This nanobody is a single antibody domain, and it sits with its three variable loops (CDR1, CDR2 and CDR3) and part of its framework against one patch of a calponin-homology (CH) domain-containing protein from Hexacorallia. CH domains are best known from proteins that bind actin. No molecule described here has been made or tested; the structures and the binding effects alike are computed. Residues are numbered sequentially along each chain as shown, not by an antibody scheme.

Target sequence: MTDSLPTTQNTKLKIGAKWDDEVVSDVCAWITKMTGDSLAHGDQDEFAKSLKTGTTLCKLANAIQPGVIKKPHLNPGKMGFKMMENIGWFVNFIKSYGVQEEYIFVTVDLYEKRNVWGVVLALRALKDKVAEKSG
Starting nanobody sequence: EVQLVESGGGLVQAGESLRLSCAASGSTSSIFAMGWYRQPPGKQREGVAAITSRGETEYAESVKGRFAISKANAKNTVYLQMNSLRPEDTAVYYCKVWTSRGDYWGQGTQVTVSS

Folding the sequences together gives this model.
Amino acid sequence: MTDSLPTTQNTKLKIGAKWDDEVVSDVCAWITKMTGDSLAHGDQDEFAKSLKTGTTLCKLANAIQPGVIKKPHLNPGKMGFKMMENIGWFVNFIKSYGVQEEYIFVTVDLYEKRNVWGVVLALRALKDKVAEKSG
Amino acid sequence: EVQLVESGGGLVQAGESLRLSCAASGSTSSIFAMGWYRQPPGKQREGVAAITSRGETEYAESVKGRFAISKANAKNTVYLQMNSLRPEDTAVYYCKVWTSRGDYWGQGTQVTVSS
């Protein structure tokens, strides 16, 4: 018996009670399809590390809406400022794209791993919003 | 909400020093980090230095050894000491804070270094 997917359309808690591997895998597969980037997601730490530079997130934004992030830092190296700027640009994008306010995360949720599950939920909400607008 | 007030910019000669300050007010209890960015004429804005609430610092390679970031914990104020200034440091300097409720930018202060 497989674990059931969440059946409700609205998740009332931004912070989930537990990490759901099926949701994470679905979101990661979608991001890889959109960007070509591989994401490690065996746990919250690996997922956060895969996205910490914000480069994949900027690519995702530009894949959804070409040119929305004009000059992303695609090679930030060790510069935390560039990484956090990438993440901030992505957060601004998903807000403007119409992701619901309860799913909007802040830079430190990802960069400092303060709410990595919240980042997953935001990305799922973005995926759903993209499907809604195309379909 | 967080408001940022920058000060200390101006015109100086190469080799001189300036100290920038940025005072944060409003909902400051959630500040994780404070820092400085700059936008040189005709160029993209770039990170200069940052300091976390725990005191950890990061510097752009171009300013290491010349610039120092520090903070006054009780005042939610961050400082940027800029020594051995070069014409290439000419830019509008912006204060930024990262908080658990969002990121906030100052209005910017002009620093001009003449040769």

The target's patch is mixed. F81, M84, V106 and V108 are greasy, M79 and the backbone of G80 lie beside them, and charged residues surround them: K52, K71, E85, E112 and R114. In the starting model, the binder's F32 (CDR1) packs on V108, and its framework residues Y37 and Q44 rest on F81 and E85, and on K71. In CDR2, A50 packs on F81, while E58 packs on M79, G80 and F81 and hydrogen-bonds to the backbone of G80. In CDR3, W98 packs on M84 and T107, and D103 hydrogen-bonds to T107. This design is the first baseline.

Problem: G102, in the binder's CDR3, has no side chain and only grazes the target's V106. The change is G102->A, which adds a single methyl group. What happens to binding?

Solution: The candidate is predicted to bind more weakly, so the baseline stays. The model no longer places A102 reliably against the target. Perhaps there is little room here for any side chain.

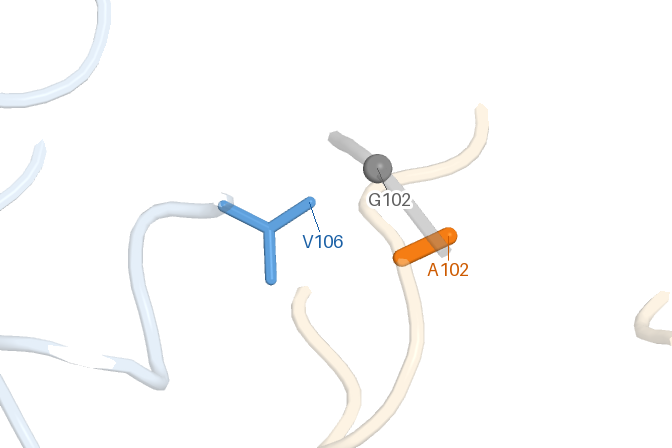
G102->A beside the target's V106, with the old side chain in gray, the new one in orange and the target in blue. Throughout, dashed lines are the polar contacts of just the one model drawn; some don't hold up in repeat predictions, and the text doesn't count them.

Problem: E58, in CDR2, packs on the target's M79, G80 and F81 and hydrogen-bonds to the backbone of G80. The change is E58->V, from an acid to a small greasy side chain. How does the candidate compare?

Solution: Weaker binding is predicted, and the baseline is unchanged. V58 has no dependable placement in the model. A likely reason is that valine's side chain cannot form the hydrogen bond that E58 makes.

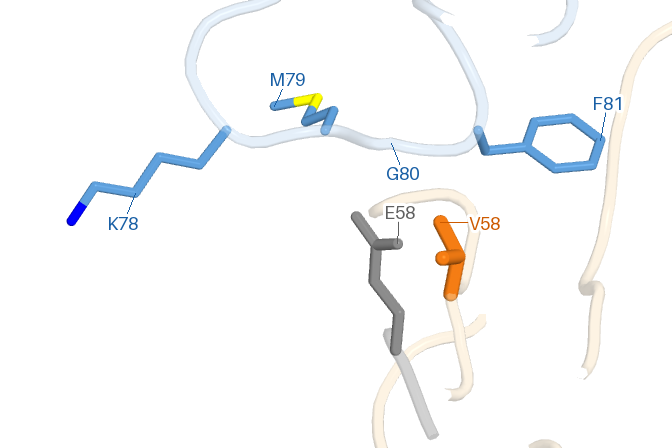
E58->V near the target's K78, M79, G80 and F81.

Problem: Next door in CDR2, Y59 makes only slight contact with the target's M79 and F81. The change is Y59->F, which removes the hydroxyl and keeps the ring. Does the hydroxyl matter?

Solution: The candidate is predicted to bind about as tightly as the baseline, which is kept. F59 has the same light contact with M79 and F81, so the hydroxyl probably does little for binding.

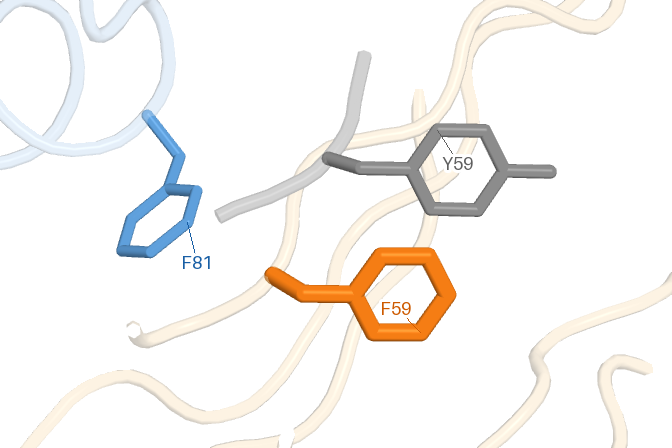
Y59->F near the target's F81.

Problem: T99, in CDR3, lies loosely near the target's V106 and V108. The change is T99->V, which swaps a hydroxyl for a methyl at nearly the same size. What would you expect beside two valines?

Solution: It is predicted to bind more weakly, and the baseline holds. V99 is not confidently placed. Greasy neighbors might seem to welcome valine, and the contacts do not explain why it loses.

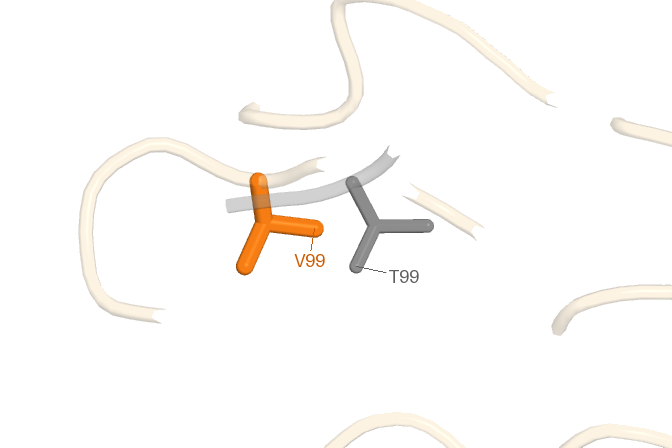
T99->V in CDR3, with no target residue close enough to be drawn.

Problem: Return to G102, which just reaches the target's V106. The change this time is G102->Y, which puts a large aromatic ring where there was no side chain. Does the ring find a surface to hold?

Solution: No such hold appears: the candidate is predicted to bind more weakly than the baseline, which remains. Y102 lacks a trustworthy position. Alanine and tyrosine both lose here, which fits a spot with little space for a side chain.

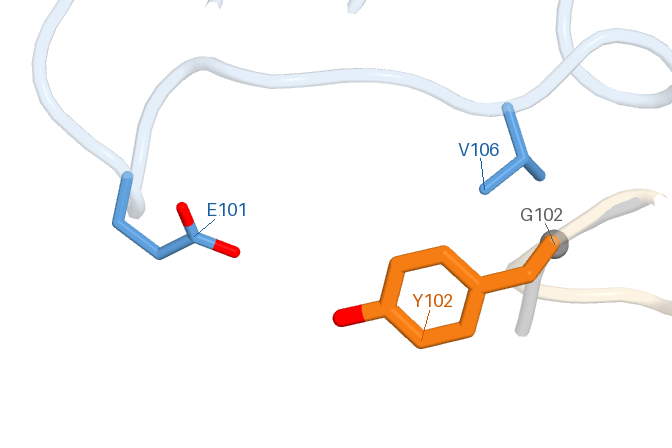
G102->Y laid onto the earlier design's pose, with the target's E101 and V106.

Problem: E58 still packs on the target's M79, G80 and F81, with its hydrogen bond to the backbone of G80. The change is E58->S, to a side chain that is shorter and uncharged but still polar. What is gained or lost?

Solution: This candidate is predicted to bind more tightly and becomes the new baseline. S58 packs on M79 and hydrogen-bonds to the backbone of both G80 and F81. The whole pose also shifts: F32 now packs on T107, D103 loses its hydrogen bond to T107, and E56 comes near the like-charged E112. A small polar group may suit this spot, but the shift makes the gain hard to assign to one contact.

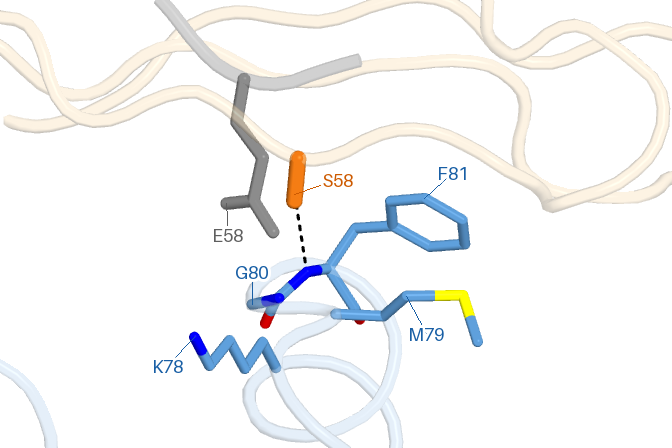
E58->S near the target's K78, M79, G80 and F81.

Problem: S100, in CDR3, has marginal contact with the target's V106 and V108. The change is S100->T, which keeps the hydroxyl and adds a methyl. Does so small an addition register?

Solution: It does, and strongly: the candidate is predicted to bind far more tightly and is the new baseline. T100 packs on V106, probably because the added methyl gives this greasy neighbor something to rest on. Elsewhere, Q44 gains a hydrogen bond to K71, R54 packs on E112, and E56 moves out of E112's reach.

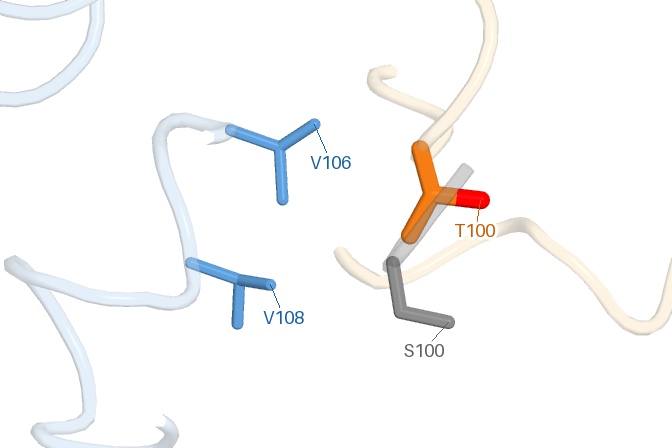
S100->T near the target's V106 and V108.

Problem: In the current baseline, S58 packs on the target's M79 and hydrogen-bonds to the backbone of G80 and F81. The change is S58->D, which is still small and polar but negatively charged. Does the charge matter?

Solution: The candidate is predicted to bind far more weakly, and the baseline stands. Yet D58 keeps both hydrogen bonds and packs on M79 and F81. Other contacts rearrange: Y37 loses a hydrogen bond to E85 and R54 its packing on E112, while F32 gains packing on M84 and E112. The negative charge may be unwelcome, but the contacts do not account for so large a drop.

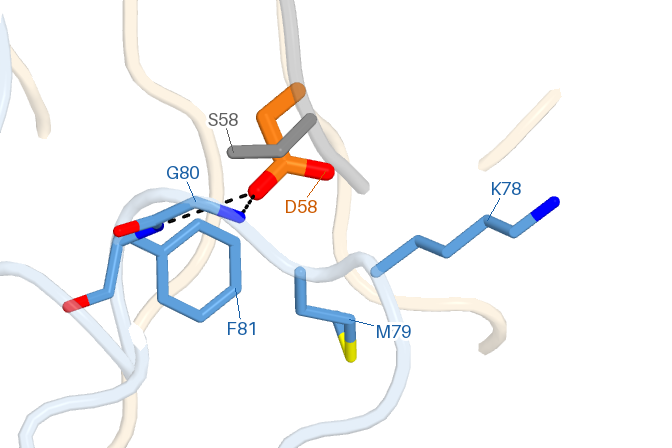
S58->D near the target's K78, M79, G80 and F81.

Problem: At the same position, S58 packs on M79 and hydrogen-bonds to the backbone of G80 and F81. The change is S58->L, which trades the hydroxyl for a larger greasy side chain. Does more grease help near F81?

Solution: Far weaker binding is predicted, so the baseline carries on. L58 does pack on G80 and F81, but its side chain can form no hydrogen bond, which is a likely cost. Around it, A33 loses its packing on M84 and Q44 its hydrogen bond to K71, although T100 now packs on R114.

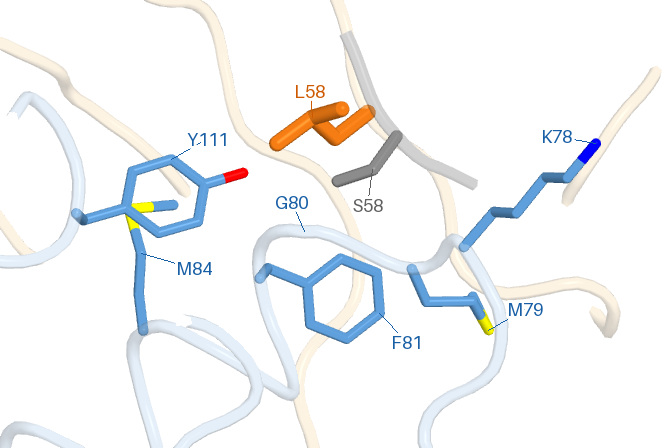
S58->L near the target's K78, M79, G80, F81, M84 and Y111.

Problem: S53, in CDR2, hydrogen-bonds to the target's R114. The change is S53->T, which adds a methyl and retains the hydroxyl. How much does binding move?

Solution: Hardly at all; the candidate is predicted to match the baseline, which is retained. T53 only skims R114, and Q44 loses its hydrogen bond to K71. Since binding is predicted to hold without them, these two bonds probably contribute little.

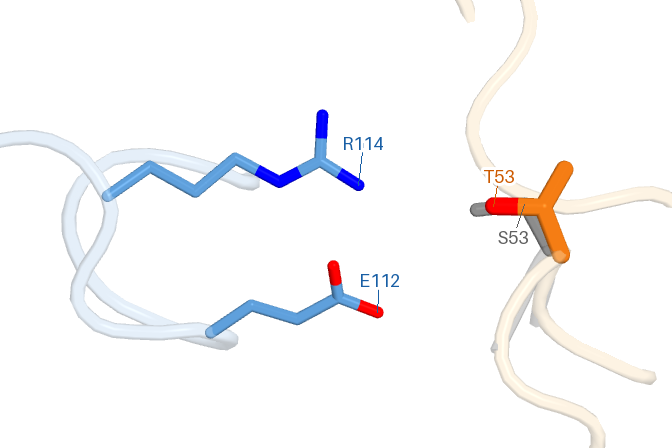
S53->T near the target's E112 and R114.

Problem: R54, in CDR2, packs on the target's E112, forms a salt bridge with it and hydrogen-bonds to its backbone, though it also sits near the like-charged R114. The change is R54->Y, which removes the positive charge and brings a ring. Is that a good trade?

Solution: The prediction is much weaker binding, and the baseline stays in place. Y54 packs on both E112 and R114 and hydrogen-bonds to R114, but it is neutral and cannot replace the salt bridge. That loss is the likeliest reason.

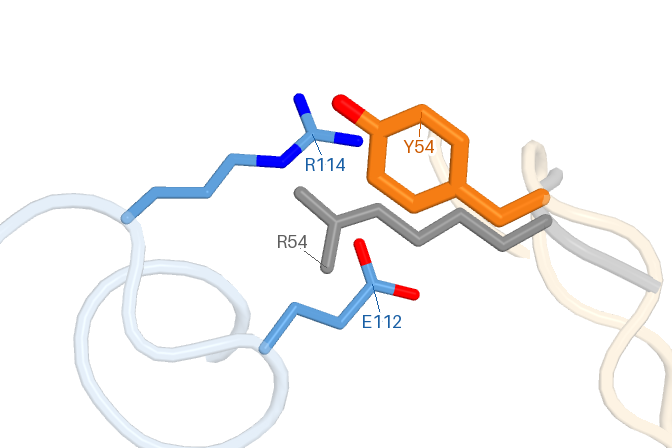
R54->Y near the target's E112 and R114.

Problem: A50, in CDR2, packs on the target's F81. The change is A50->S, which adds a hydroxyl to a very small side chain. What does it do beside an aromatic ring?

Solution: The candidate is predicted to bind more tightly, and it becomes the baseline. S50 packs on F81 just as A50 did. Meanwhile Q44 loses its hydrogen bond to K71, and S58 keeps its bond to the backbone of G80 but not the one to F81. The contacts do not show where the gain comes from.

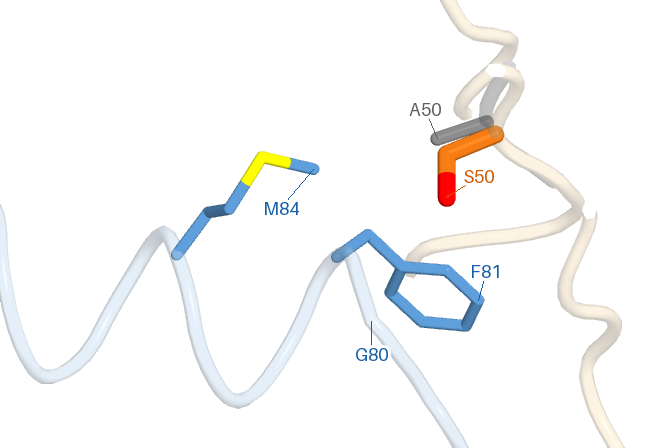
A50->S near the target's G80, F81 and M84.

Problem: S58 now packs on M79 and hydrogen-bonds to the backbone of G80. The change is S58->F, to a large aromatic side chain with no polar group. How does it fare?

Solution: It is predicted to bind far more weakly, leaving the baseline as it was. F58 cannot be placed with confidence. It is bulky and cannot make serine's hydrogen bond, and either fault could be to blame.

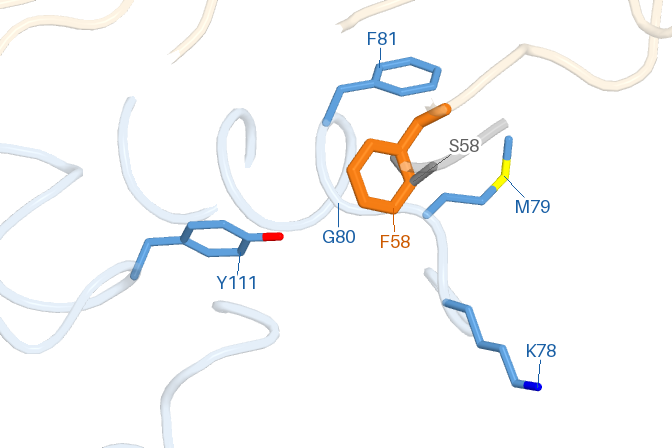
S58->F near the target's K78, M79, G80, F81 and Y111.

Problem: K96, in CDR3, lies just within reach of the target's E85. The change is K96->R, one positive side chain for another. Does arginine make more of the acid?

Solution: R96 does form a salt bridge with E85, yet the candidate is predicted to bind no differently, and the baseline is kept. T100 loses its packing on V106 in the same model, which may offset the new bridge.

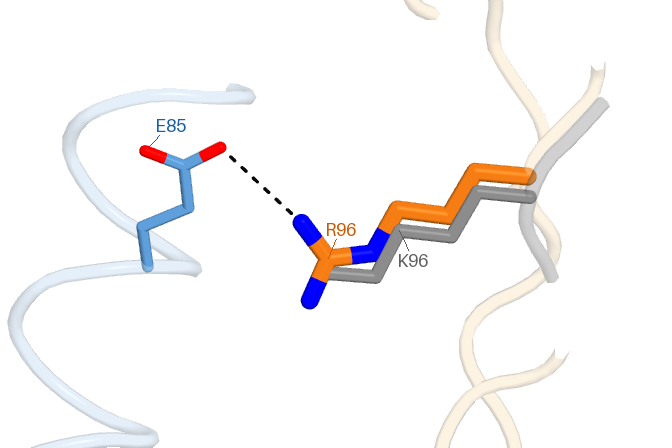
K96->R near the target's E85.

Problem: E56, in CDR2, forms a salt bridge with the target's K52, and it also packs on Y111 and hydrogen-bonds to it. The change is E56->Y, from an acid to a neutral aromatic. Can a ring stand in?

Solution: Apparently not, as binding is predicted to be far weaker; the baseline remains. Y56 holds no lasting contact with the target, and R54 loses its hydrogen bond to the backbone of E112. The missing negative charge opposite K52 is the probable cause.

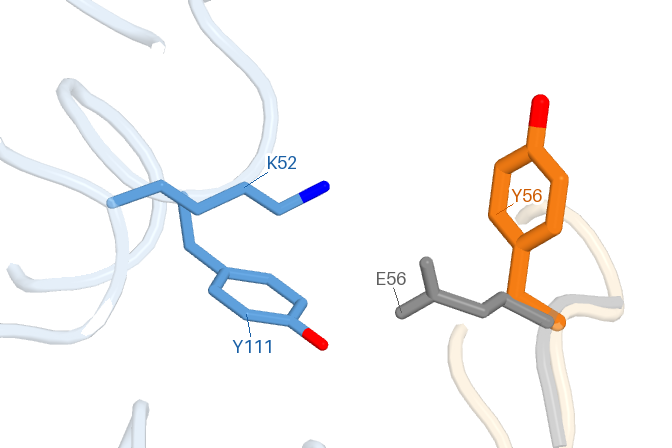
E56->Y near the target's K52 and Y111.

Problem: S58 still packs on M79 and hydrogen-bonds to the backbone of G80. The change is S58->Y, which has a hydroxyl like serine but carries it on a large ring. Is a hydroxyl enough?

Solution: The candidate is predicted to bind far more weakly, and the baseline does not change. Y58 has no settled position in the model. Because tyrosine can hydrogen-bond, its size is the more likely problem.

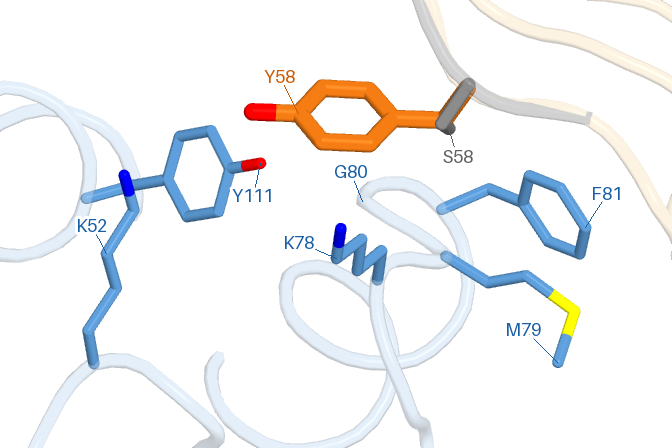
S58->Y laid onto the earlier design's pose, with the target's K52, K78, M79, G80, F81 and Y111.

Problem: S50 packs on the target's F81. The change is S50->G, which takes the side chain away. Does so small a group matter?

Solution: A large loss is predicted, and the baseline is retained. G50 scarcely meets F81, as expected without a side chain. S58 now packs on F81 and W98 on T107, but R54 loses its hydrogen bond to the backbone of E112 and T100 its packing on V106.

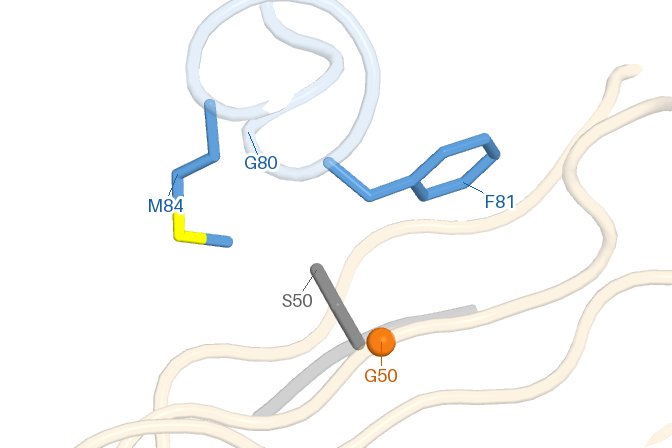
S50->G near the target's G80, F81 and M84.

Problem: E56 bridges to the target's K52 and both packs on and hydrogen-bonds to Y111. The change is E56->L, which is greasy and uncharged. Could packing on Y111 be enough?

Solution: The candidate is predicted to bind far more weakly, so the baseline stands. L56 has only faint contact with Y111. Like tyrosine before it, leucine cannot form the salt bridge with K52, which probably explains the loss.

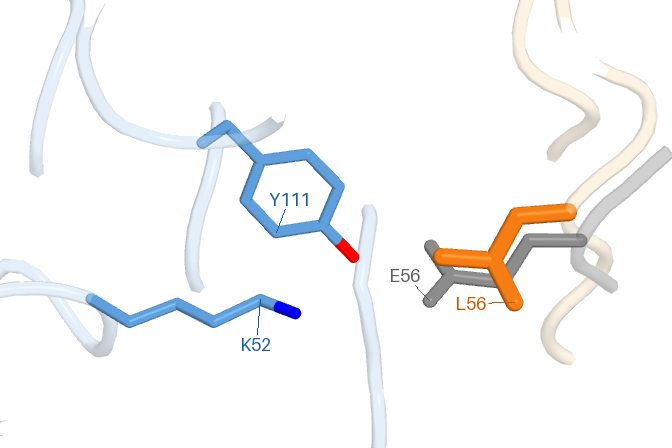
E56->L near the target's K52 and Y111.

The best design is therefore the last baseline, which carries E58->S, S100->T and A50->S and is predicted to bind far more tightly than the starting nanobody.

Final nanobody sequence: EVQLVESGGGLVQAGESLRLSCAASGSTSSIFAMGWYRQPPGKQREGVASITSRGETSYAESVKGRFAISKANAKNTVYLQMNSLRPEDTAVYYCKVWTTRGDYWGQGTQVTVSS

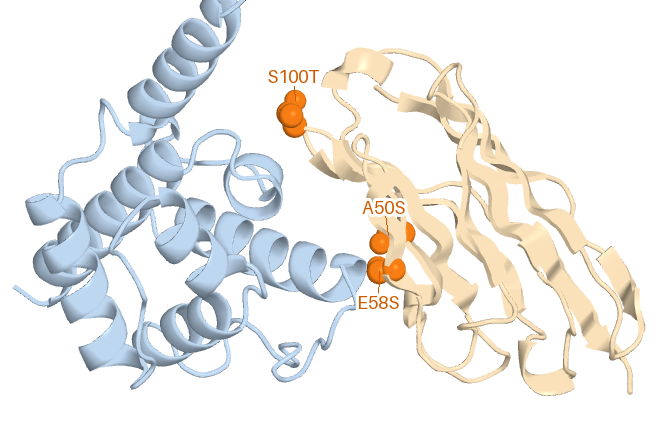
The whole final complex, with the target in pale blue, the binder in pale orange and the side chains that differ from the start as orange spheres.

What does this target want from a binder? The predictions favor charge pairing at one edge: an acid at 56 facing K52 and Y111, and a positive side chain at 54 facing E112. Neutral replacements lose heavily at both. Position 58, beside M79 and the backbone of G80, favors a small, uncharged, polar side chain. Serine beats glutamate there, while aspartate, greasy side chains and large rings all do worse than the residue they replace. Position 50 needs a small side chain against F81: serine is better than alanine, for reasons the contacts leave open, and glycine is far worse. At 100, threonine is favored over serine, probably for its packing on V106. Glycine is best left at 102 and threonine at 99.

Around these, F32, A33, Y37 and W98 cover T107, V108, M84, E85 and F81 in the final model, but none of them was varied, so their importance is untested even by prediction. Positions 53, 59 and 96 tolerate the one close substitution tried at each. A new contact is no guarantee, either: R96 gains a salt bridge without a predicted benefit, and D58 keeps its hydrogen bonds yet is predicted to bind far more weakly.